Shaping a nanobody against a THAP4-like beta-barrel

A loop proline, hemmed in by side chains of the starting nanobody, is the landmark of this site. The rest is largely beta strand, where aromatic rings mix with polar and charged groups. The target is a THAP4-like heme-binding beta-barrel domain-containing protein from Pseudomonadota, or possibly one domain of it.

The target's sequence is: MFTLDQFRQLAFLQGRWTGDGPDGTPFFEEYAFVDASTLRSTRYADARFAEATDSSTVAFADGIVTSTWNGFSWRASAIGADAAAFEPVEAPSAFSWSRGPDDTLEVVQRWSDDQGRPQQYTLVLRRIRD

The starting nanobody is: EVQLQESGGGLVQAGGSLRLSCAASGSISSYIAVGWYRQAPGKQREVVAVIASDGKIIYVDSVKGRFTISRDNAKNTVYLQMNSLKPEDTAVYYCNVEGFYGGIGSEWGKGTLVTVSS

Predicted starting complex, target first:
Amino acid sequence: MFTLDQFRQLAFLQGRWTGDGPDGTPFFEEYAFVDASTLRSTRYADARFAEATDSSTVAFADGIVTSTWNGFSWRASAIGADAAAFEPVEAPSAFSWSRGPDDTLEVVQRWSDDQGRPQQYTLVLRRIRD
Amino acid sequence: EVQLQESGGGLVQAGGSLRLSCAASGSISSYIAVGWYRQAPGKQREVVAVIASDGKIIYVDSVKGRFTISRDNAKNTVYLQMNSLKPEDTAVYYCNVEGFYGGIGSEWGKGTLVTVSS
Repeated sequence: MFTLDQFRQLAFLQGRWTGDGPDGTPFFEEYAFVDASTLRSTRYADARFAEATDSSTVAFADGIVTSTWNGFSWRASAIGADAAAFEPVEAPSAFSWSRGPDDTLEVVQRWSDDQGRPQQYTLVLRRIRD
Repeated sequence: EVQLQESGGGLVQAGGSLRLSCAASGSISSYIAVGWYRQAPGKQREVVAVIASDGKIIYVDSVKGRFTISRDNAKNTVYLQMNSLKPEDTAVYYCNVEGFYGGIGSEWGKGTLVTVSS
């Protein structure tokens, strides 16, 4: 069970970020609290952050922190001031965020391959300053 | 980078069937998952069915028992067999790989329109 204060530790995500997706195409993402119990992730078409193309939410309710995107869902297993981990509820992978050096954000996805072997992918996002 | 092309949409009466195909330009077996999404007018895009790398299949509740997802790794193709179609299934259907958290796998294509008339 999480408290609201623990959920609010996700503040390390706030801001605008860019990284390269699996195909090498850059993506642009903003995390912002939209109220005390909800963090929104918004994807933008380019570095102007003017045209939203997708969104997801991380929400606190009743001691549970849930991430949702396009009908997929995850539940938080750990939240701290510089890292958070999510396990699938209705999703094919687990994911985590952690702060890296030089104001970066590391995102790890973890899953099992068709032989049950653990697999993971790491993306390094860099903050975009206005 | 894998390229994905959806096909097989069309107009069908309620109770009918359609089979969608998703042809990939290369191997999809190294991605976290591959599957089908849909977006009805005025609604958010939602997952319909996916096959995870480990073979686990996830369906949204509204299509369970009516839709079947399958893949042919030799052909780099994913299929969605849609039976007992309802007007509520009307949407543009998209194929994508699950590459990275929140659907970052490949660019969303144009999709294939499925219209189910009553």

All structures and binding changes here are computed, not measured at the bench. Residues are numbered sequentially along each chain, without an antibody scheme. Every edit is made to the nanobody, and each round is compared with the current lead, the best design so far.

What happens with Ile32→Leu in CDR1 and Ile104→Gln in CDR3? Ile32 rests against target Pro92, Ser93, Gln109 and Trp111, and Ile104 against target Phe27. Computed binding goes down. No reliable pose emerges, so the cost could lie in the altered branching, the added polarity or both.

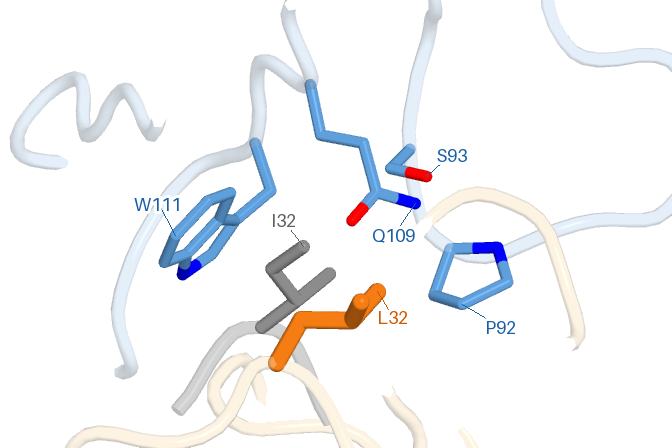
Ile32→Leu beside target Pro92, Gln109 and Trp111, with the old side chain gray, the new one orange and target residues blue. Dashes in these pictures mark polar contacts in a single prediction; the text goes by what most predictions agree on, which may be fewer bonds.

How does CDR3 respond to Phe100→His with Tyr101→Leu? Phe100 touches target Pro22, Gln109, Tyr121 and Leu123, while Tyr101 lies against target Glu29, Phe95 and Val107 and hydrogen-bonds to target Tyr31 and Gln109. Computed binding holds about level, and the edits are dropped. His100 shifts to target Trp69, Trp74 and Phe95, and Leu101 meets Phe95, Trp97 and Val107, so new packing may offset what is lost.

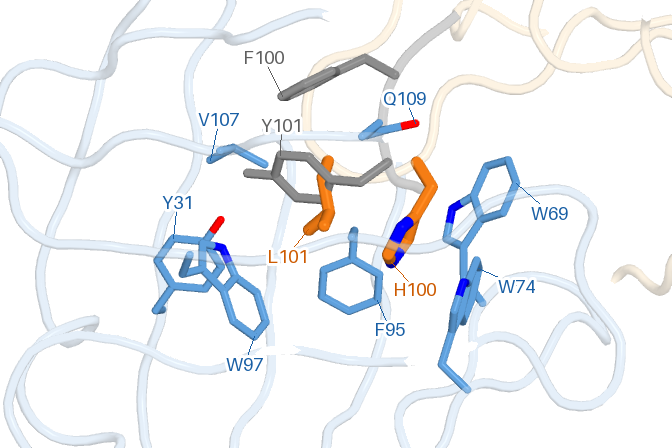
Phe100→His and Tyr101→Leu among target Trp69, Trp74, Phe95 and Trp97.

What about Ser53→Leu in CDR2 with Tyr101→His? Ser53 shares a backbone hydrogen bond with target Asp114, and Tyr101 has the strand contacts just described. The pair sends computed binding down. The binder cannot be placed with confidence, and neither edit can be singled out.

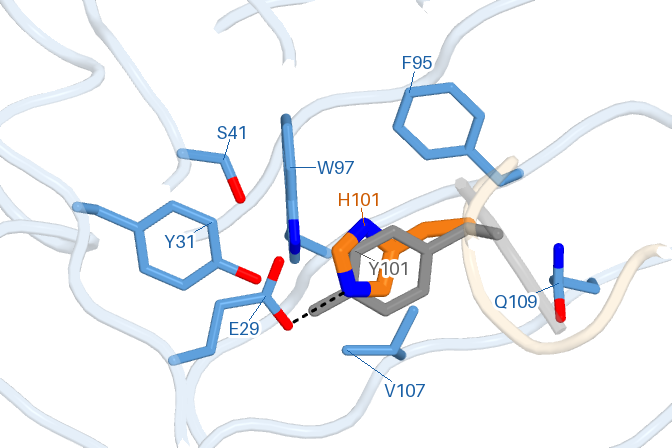
Tyr101→His near target Glu29, Tyr31 and Phe95.

And if Ser53→His comes with Gly99→His in CDR3? The serine bonds to target Asp114, while the glycine only grazes target Pro22. Computed binding drops sharply, leaving no dependable pose. One or both sites may lack room for a ring.

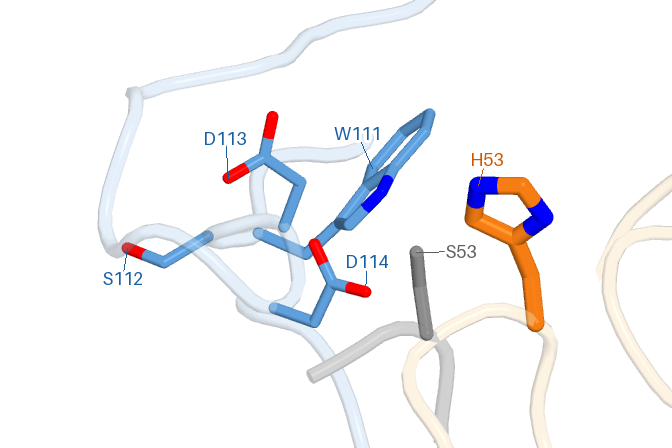
Ser53→His beside target Trp111, Ser112 and Asp114.

What does Asp54→Val do alone? This CDR2 aspartate leans on target Ser112, and their backbones share a hydrogen bond. Computed binding falls. The pose is uncertain, but a branched, nonpolar side chain may suit this polar edge poorly or disturb the CDR2 turn.

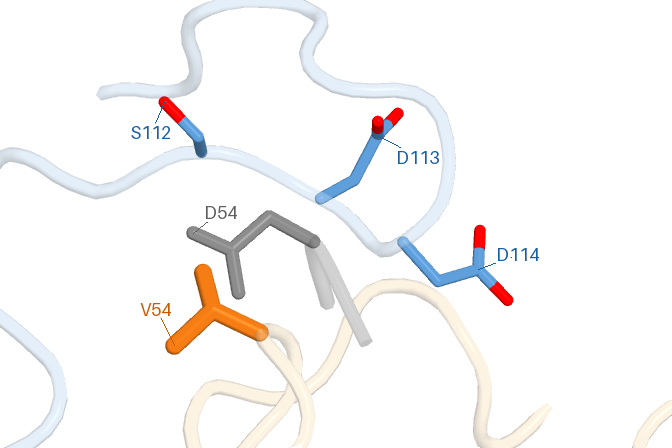
Asp54→Val beside target Ser112, Asp113 and Asp114.

How do Val50→Met and Ile58→Thr fare in CDR2? Val50 contacts target Phe72, and Ile58 covers target Ala91 and Pro92. Together they bring computed binding down, with no trustworthy pose to inspect. Methionine's length or threonine's polarity could spoil a snug hydrophobic fit.

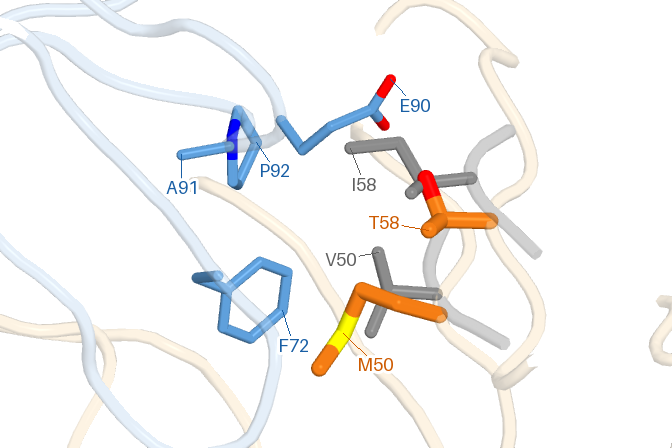
Val50→Met and Ile58→Thr near target Phe72, Ala91 and Pro92.

Where does Ser53→Arg take the design, given the serine's backbone bond to acidic target Asp114? Computed binding goes down, and the model settles on no clear pose. Opposite charges might be expected to attract, but leucine, histidine and arginine have all now appeared here in losing designs, which suggests a size limit.

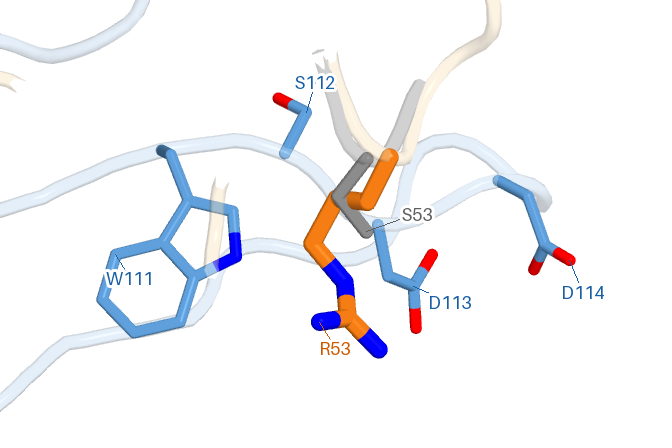
Ser53→Arg laid onto the earlier design's pose, beside target Trp111, Asp113 and Asp114.

What follows from Asp54→Lys with Gly102→Asp in CDR3? Asp54 pairs with target Ser112, and the backbone of Gly102 hydrogen-bonds to target Trp69. Computed binding declines, without a convincing pose. Losing Asp54 may be enough, though the new acid could also be repelled by target Glu29.

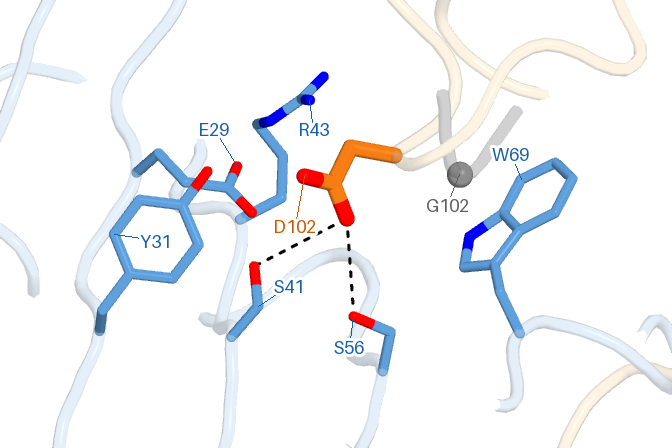
Gly102→Asp near target Glu29, Arg43 and Trp69.

What does Tyr101→Arg bring, in place of a ring that touches target Glu29, Tyr31, Phe95 and Val107? Computed binding goes up, and this design becomes the current lead. Arg101 hydrogen-bonds to target Ser56 and Ser67, reaches Arg43 through its backbone, and lies against Trp74, Phe95 and Trp97. Binder Glu1 also loses its like-charge approach to target Asp23. Arginine probably suits this spot because its flat, positive tip can engage both aromatic rings and hydroxyls.

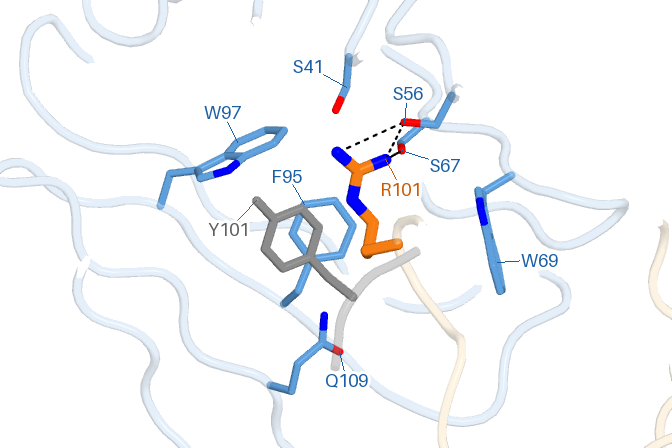
Tyr101→Arg among target Ser56, Ser67, Phe95 and Trp97.

How about Gly102→Ala with Ile104→Thr? In the current lead, the glycine's backbone bonds to target Arg43 and the isoleucine rests on target Pro22. Computed binding is essentially unchanged, so neither is kept. Ala102 finds target Val107, while Thr104 only brushes the surface and binder Arg101 loses target Trp97. The gains and losses may cancel.

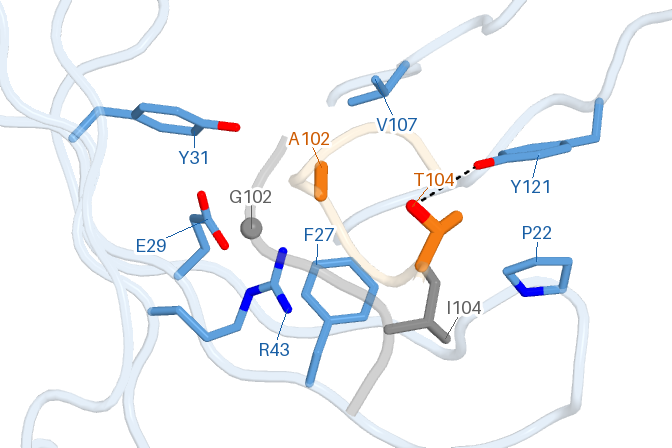
Gly102→Ala and Ile104→Thr near target Pro22, Arg43 and Val107.

What comes of Tyr31→Arg in the binder's CDR1 with Arg101→His? That tyrosine just skims target Trp111, while Arg101 sits among the target's serines and rings. Computed binding stays about the same, and the current lead stands. Arg31 is equally peripheral, and His101 keeps the bonds to target Ser56 and Ser67 and the packing with Phe95 and Trp97. Histidine seems able to do much of arginine's job, which hints that Leu53 was the trouble in its earlier pairing.

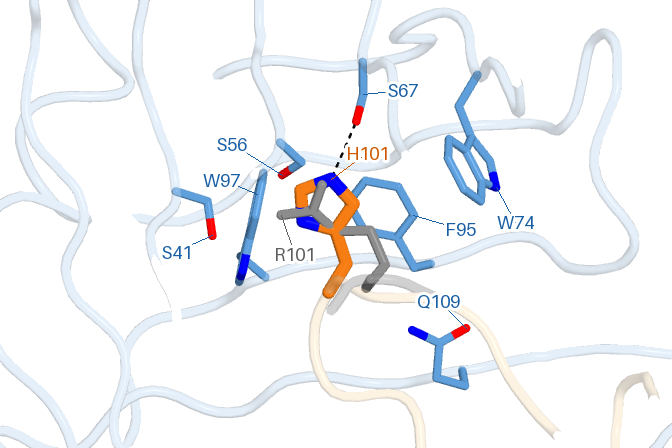
Arg101→His among target Ser56, Ser67, Phe95 and Trp97.

What is the effect of Asp54→Gly with Gly102→Lys, where the old backbones bond to target Ser112 and Arg43 respectively? Computed binding moves down. Gly54 retains the backbone bond but loses the packing against Ser112. Lys102 bonds to target Ser56 and Ser67 and touches Trp74 and Phe95, while binder Arg101 gains a salt bridge to target Glu29. Earlier rounds make the missing aspartate a suspect, though this pair cannot prove it.

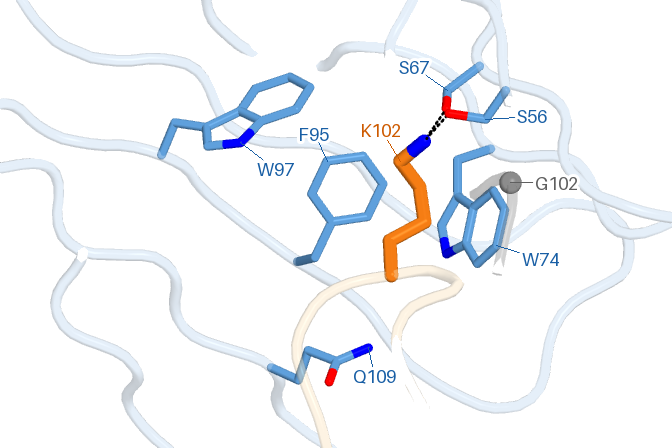
Gly102→Lys near target Ser56, Ser67 and Trp74, with the old binder laid onto the new pose.

What if Gly102→Lys is paired with Ser53→Ala? Gly102 bonds to target Arg43, and Ser53 now bonds to the backbones of target Ser112 and Asp114. Computed binding rises, and both edits join Arg101 in the current lead. Ala53 preserves the Asp114 bond, and Lys102 bonds to target Ser56 and Ser67 while lying against Trp69 and Trp74. Binder Arg101 trades target Ser56 for a salt bridge with Glu29, and binder Phe100 gains target Pro22 and Tyr121. Lysine plausibly fits this polar, aromatic patch while alanine keeps CDR2 compact, but their contributions cannot be separated here.

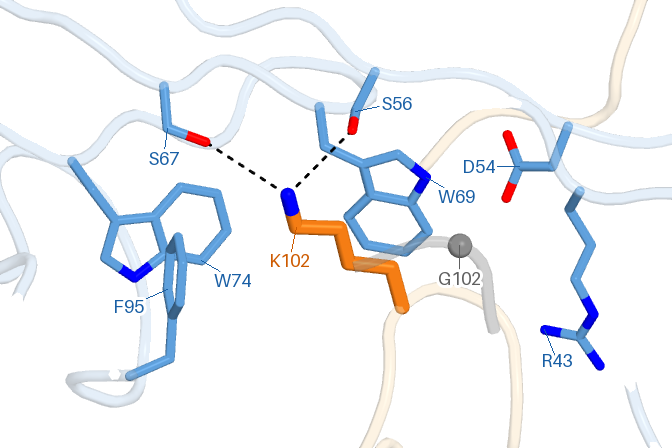
Gly102→Lys among target Ser56, Ser67, Trp69 and Trp74.

How much do Ser30→Lys in CDR1 and Glu98→Gln in CDR3 matter? Ser30 hardly reaches target Trp111, and Glu98 presses on target Trp69. Computed binding goes up by a wide margin, and both edits are carried forward. Their own contacts do not explain it: Lys30 has no lasting partner, and Gln98 only grazes target Trp69, Phe72 and Pro92. Elsewhere, binder Gly99 gains a backbone bond to target Gln109 and binder Phe100 adds Val107 and Gln109, although Arg101 loses its salt bridge. The more positive charge may help CDR3 settle differently on a site with several acids.

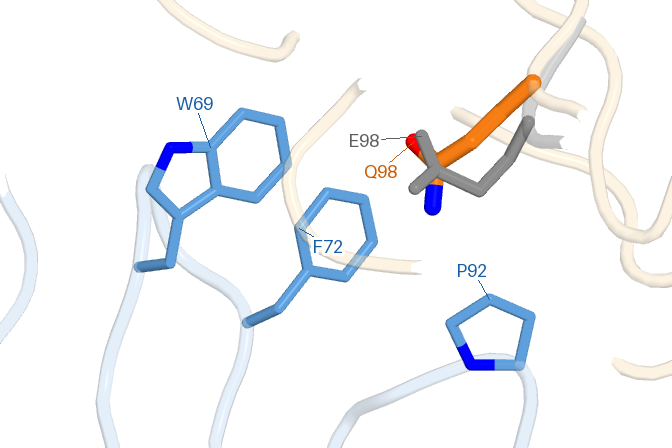
Glu98→Gln near target Trp69, Phe72 and Pro92.

What does Asp54→Leu do to the residue that still touches and backbone-bonds to target Ser112? Computed binding falls steeply. Leu54 keeps the packing but loses the hydrogen bond. Since glycine kept that bond and still belonged to a losing design, aspartate may supply both a suitable turn shape and a useful side-chain contact.

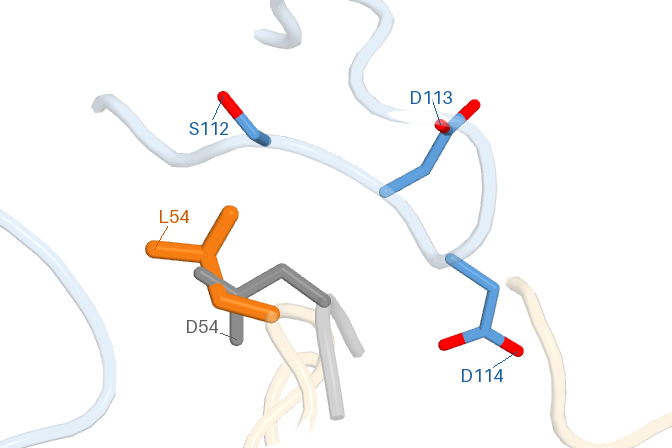
Asp54→Leu beside target Ser112, Asp113 and Asp114.

And Ala53→His with Phe100→Tyr? Ala53 holds the backbone bond to target Asp114, and Phe100 nestles among target Pro22, Val107, Gln109, Tyr121 and Leu123. Computed binding goes far down. His53 engages target Trp111 and Asp113 but gives up Asp114, Tyr100 leaves target Val107 and Leu123, and binder Gly99 loses its bond to Gln109. Bulk at position 53, a hydroxyl in a mostly nonpolar pocket, or both could be responsible.

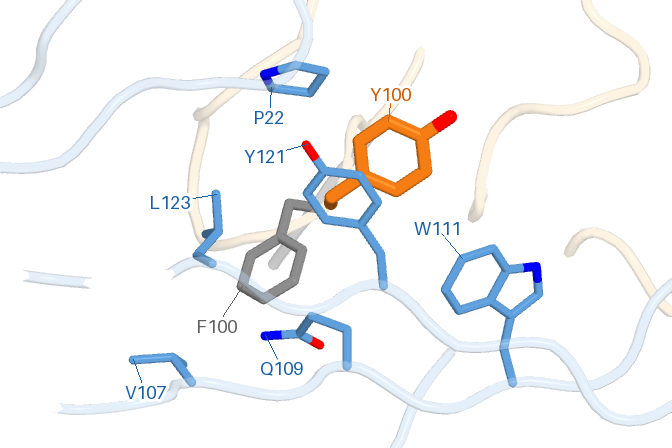
Phe100→Tyr among target Pro22, Val107, Tyr121 and Leu123.

What results from Arg101→Asn with Lys102→Ala? Arg101 now touches target Trp74 and Phe95 and bonds through its backbone to Gln109. Lys102 forms a salt bridge with target Glu29, bonds to Ser41, Ser56 and Arg43, and rests on Trp69. There is a large drop in computed binding. Asn101 keeps the arginine's contacts, whereas Ala102 retains only Trp69, so losing the lysine is the likelier cause.

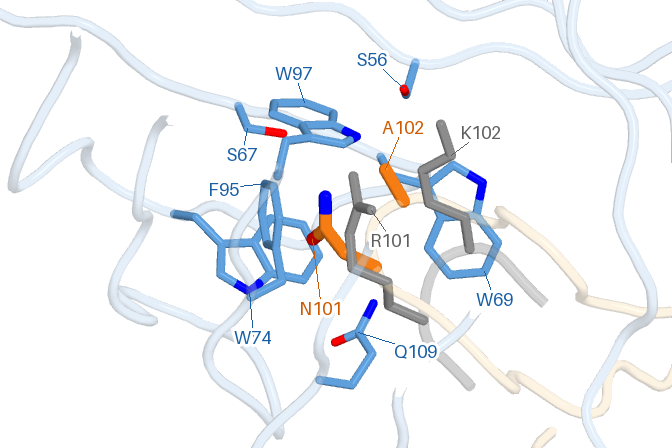
Arg101→Asn and Lys102→Ala near target Trp69, Trp74, Phe95 and Gln109.

How does Lys102→Ile fare alone, in place of that link to target Glu29, Ser41 and Ser56? Computed binding plunges, and no reliable pose remains. Isoleucine has neither the reach nor the charge of lysine, which supports the inference that the charged tip matters in this design.

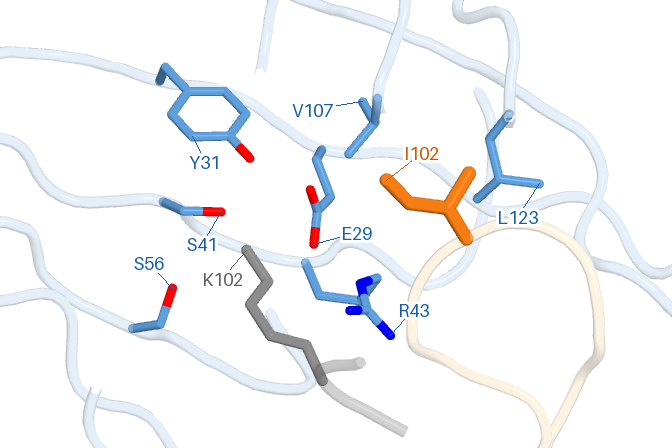
Lys102→Ile laid onto the earlier design's pose, near target Glu29, Ser41 and Ser56.

The best design overall carries Ser30→Lys, Ser53→Ala, Glu98→Gln, Tyr101→Arg and Gly102→Lys. Its computed binding is far above that of the start, and its interface is predicted with confidence.

Its sequence is: EVQLQESGGGLVQAGGSLRLSCAASGSISKYIAVGWYRQAPGKQREVVAVIAADGKIIYVDSVKGRFTISRDNAKNTVYLQMNSLKPEDTAVYYCNVQGFRKGIGSEWGKGTLVTVSS

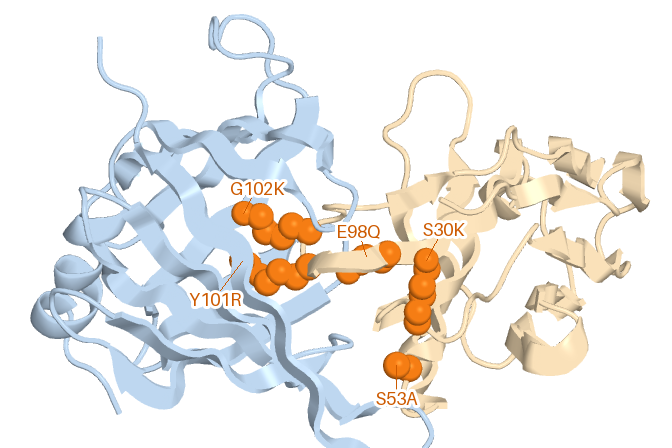
The whole final complex, with the target pale blue, the binder pale orange and side chains that differ from the start as orange spheres.

Against this target, the predictions favor a CDR3 that combines a nonpolar ring with long, positive side chains. Binder Phe100 fills the patch around target Pro22, Val107 and Leu123, Arg101 lies on target Trp74 and Phe95, and Lys102 reaches target Glu29 and the nearby serines. Histidine at 101 looks tolerable in an earlier setting. Binder Gly99 adds a backbone bond to target Gln109, and Lys30 and Gln98 are favored as a pair, despite little direct contact.

In CDR2, the predictions favor a small residue at 53 and aspartate at 54, matched backbone to backbone with target Asp114 and Ser112. Compact hydrophobic side chains at binder positions 32, 50 and 58 cover target Pro92 and Phe72, though these are tested only in paired edits. The changes the predictions discourage most are adding bulk at 53, replacing Asp54 and exchanging Lys102 for a nonpolar residue.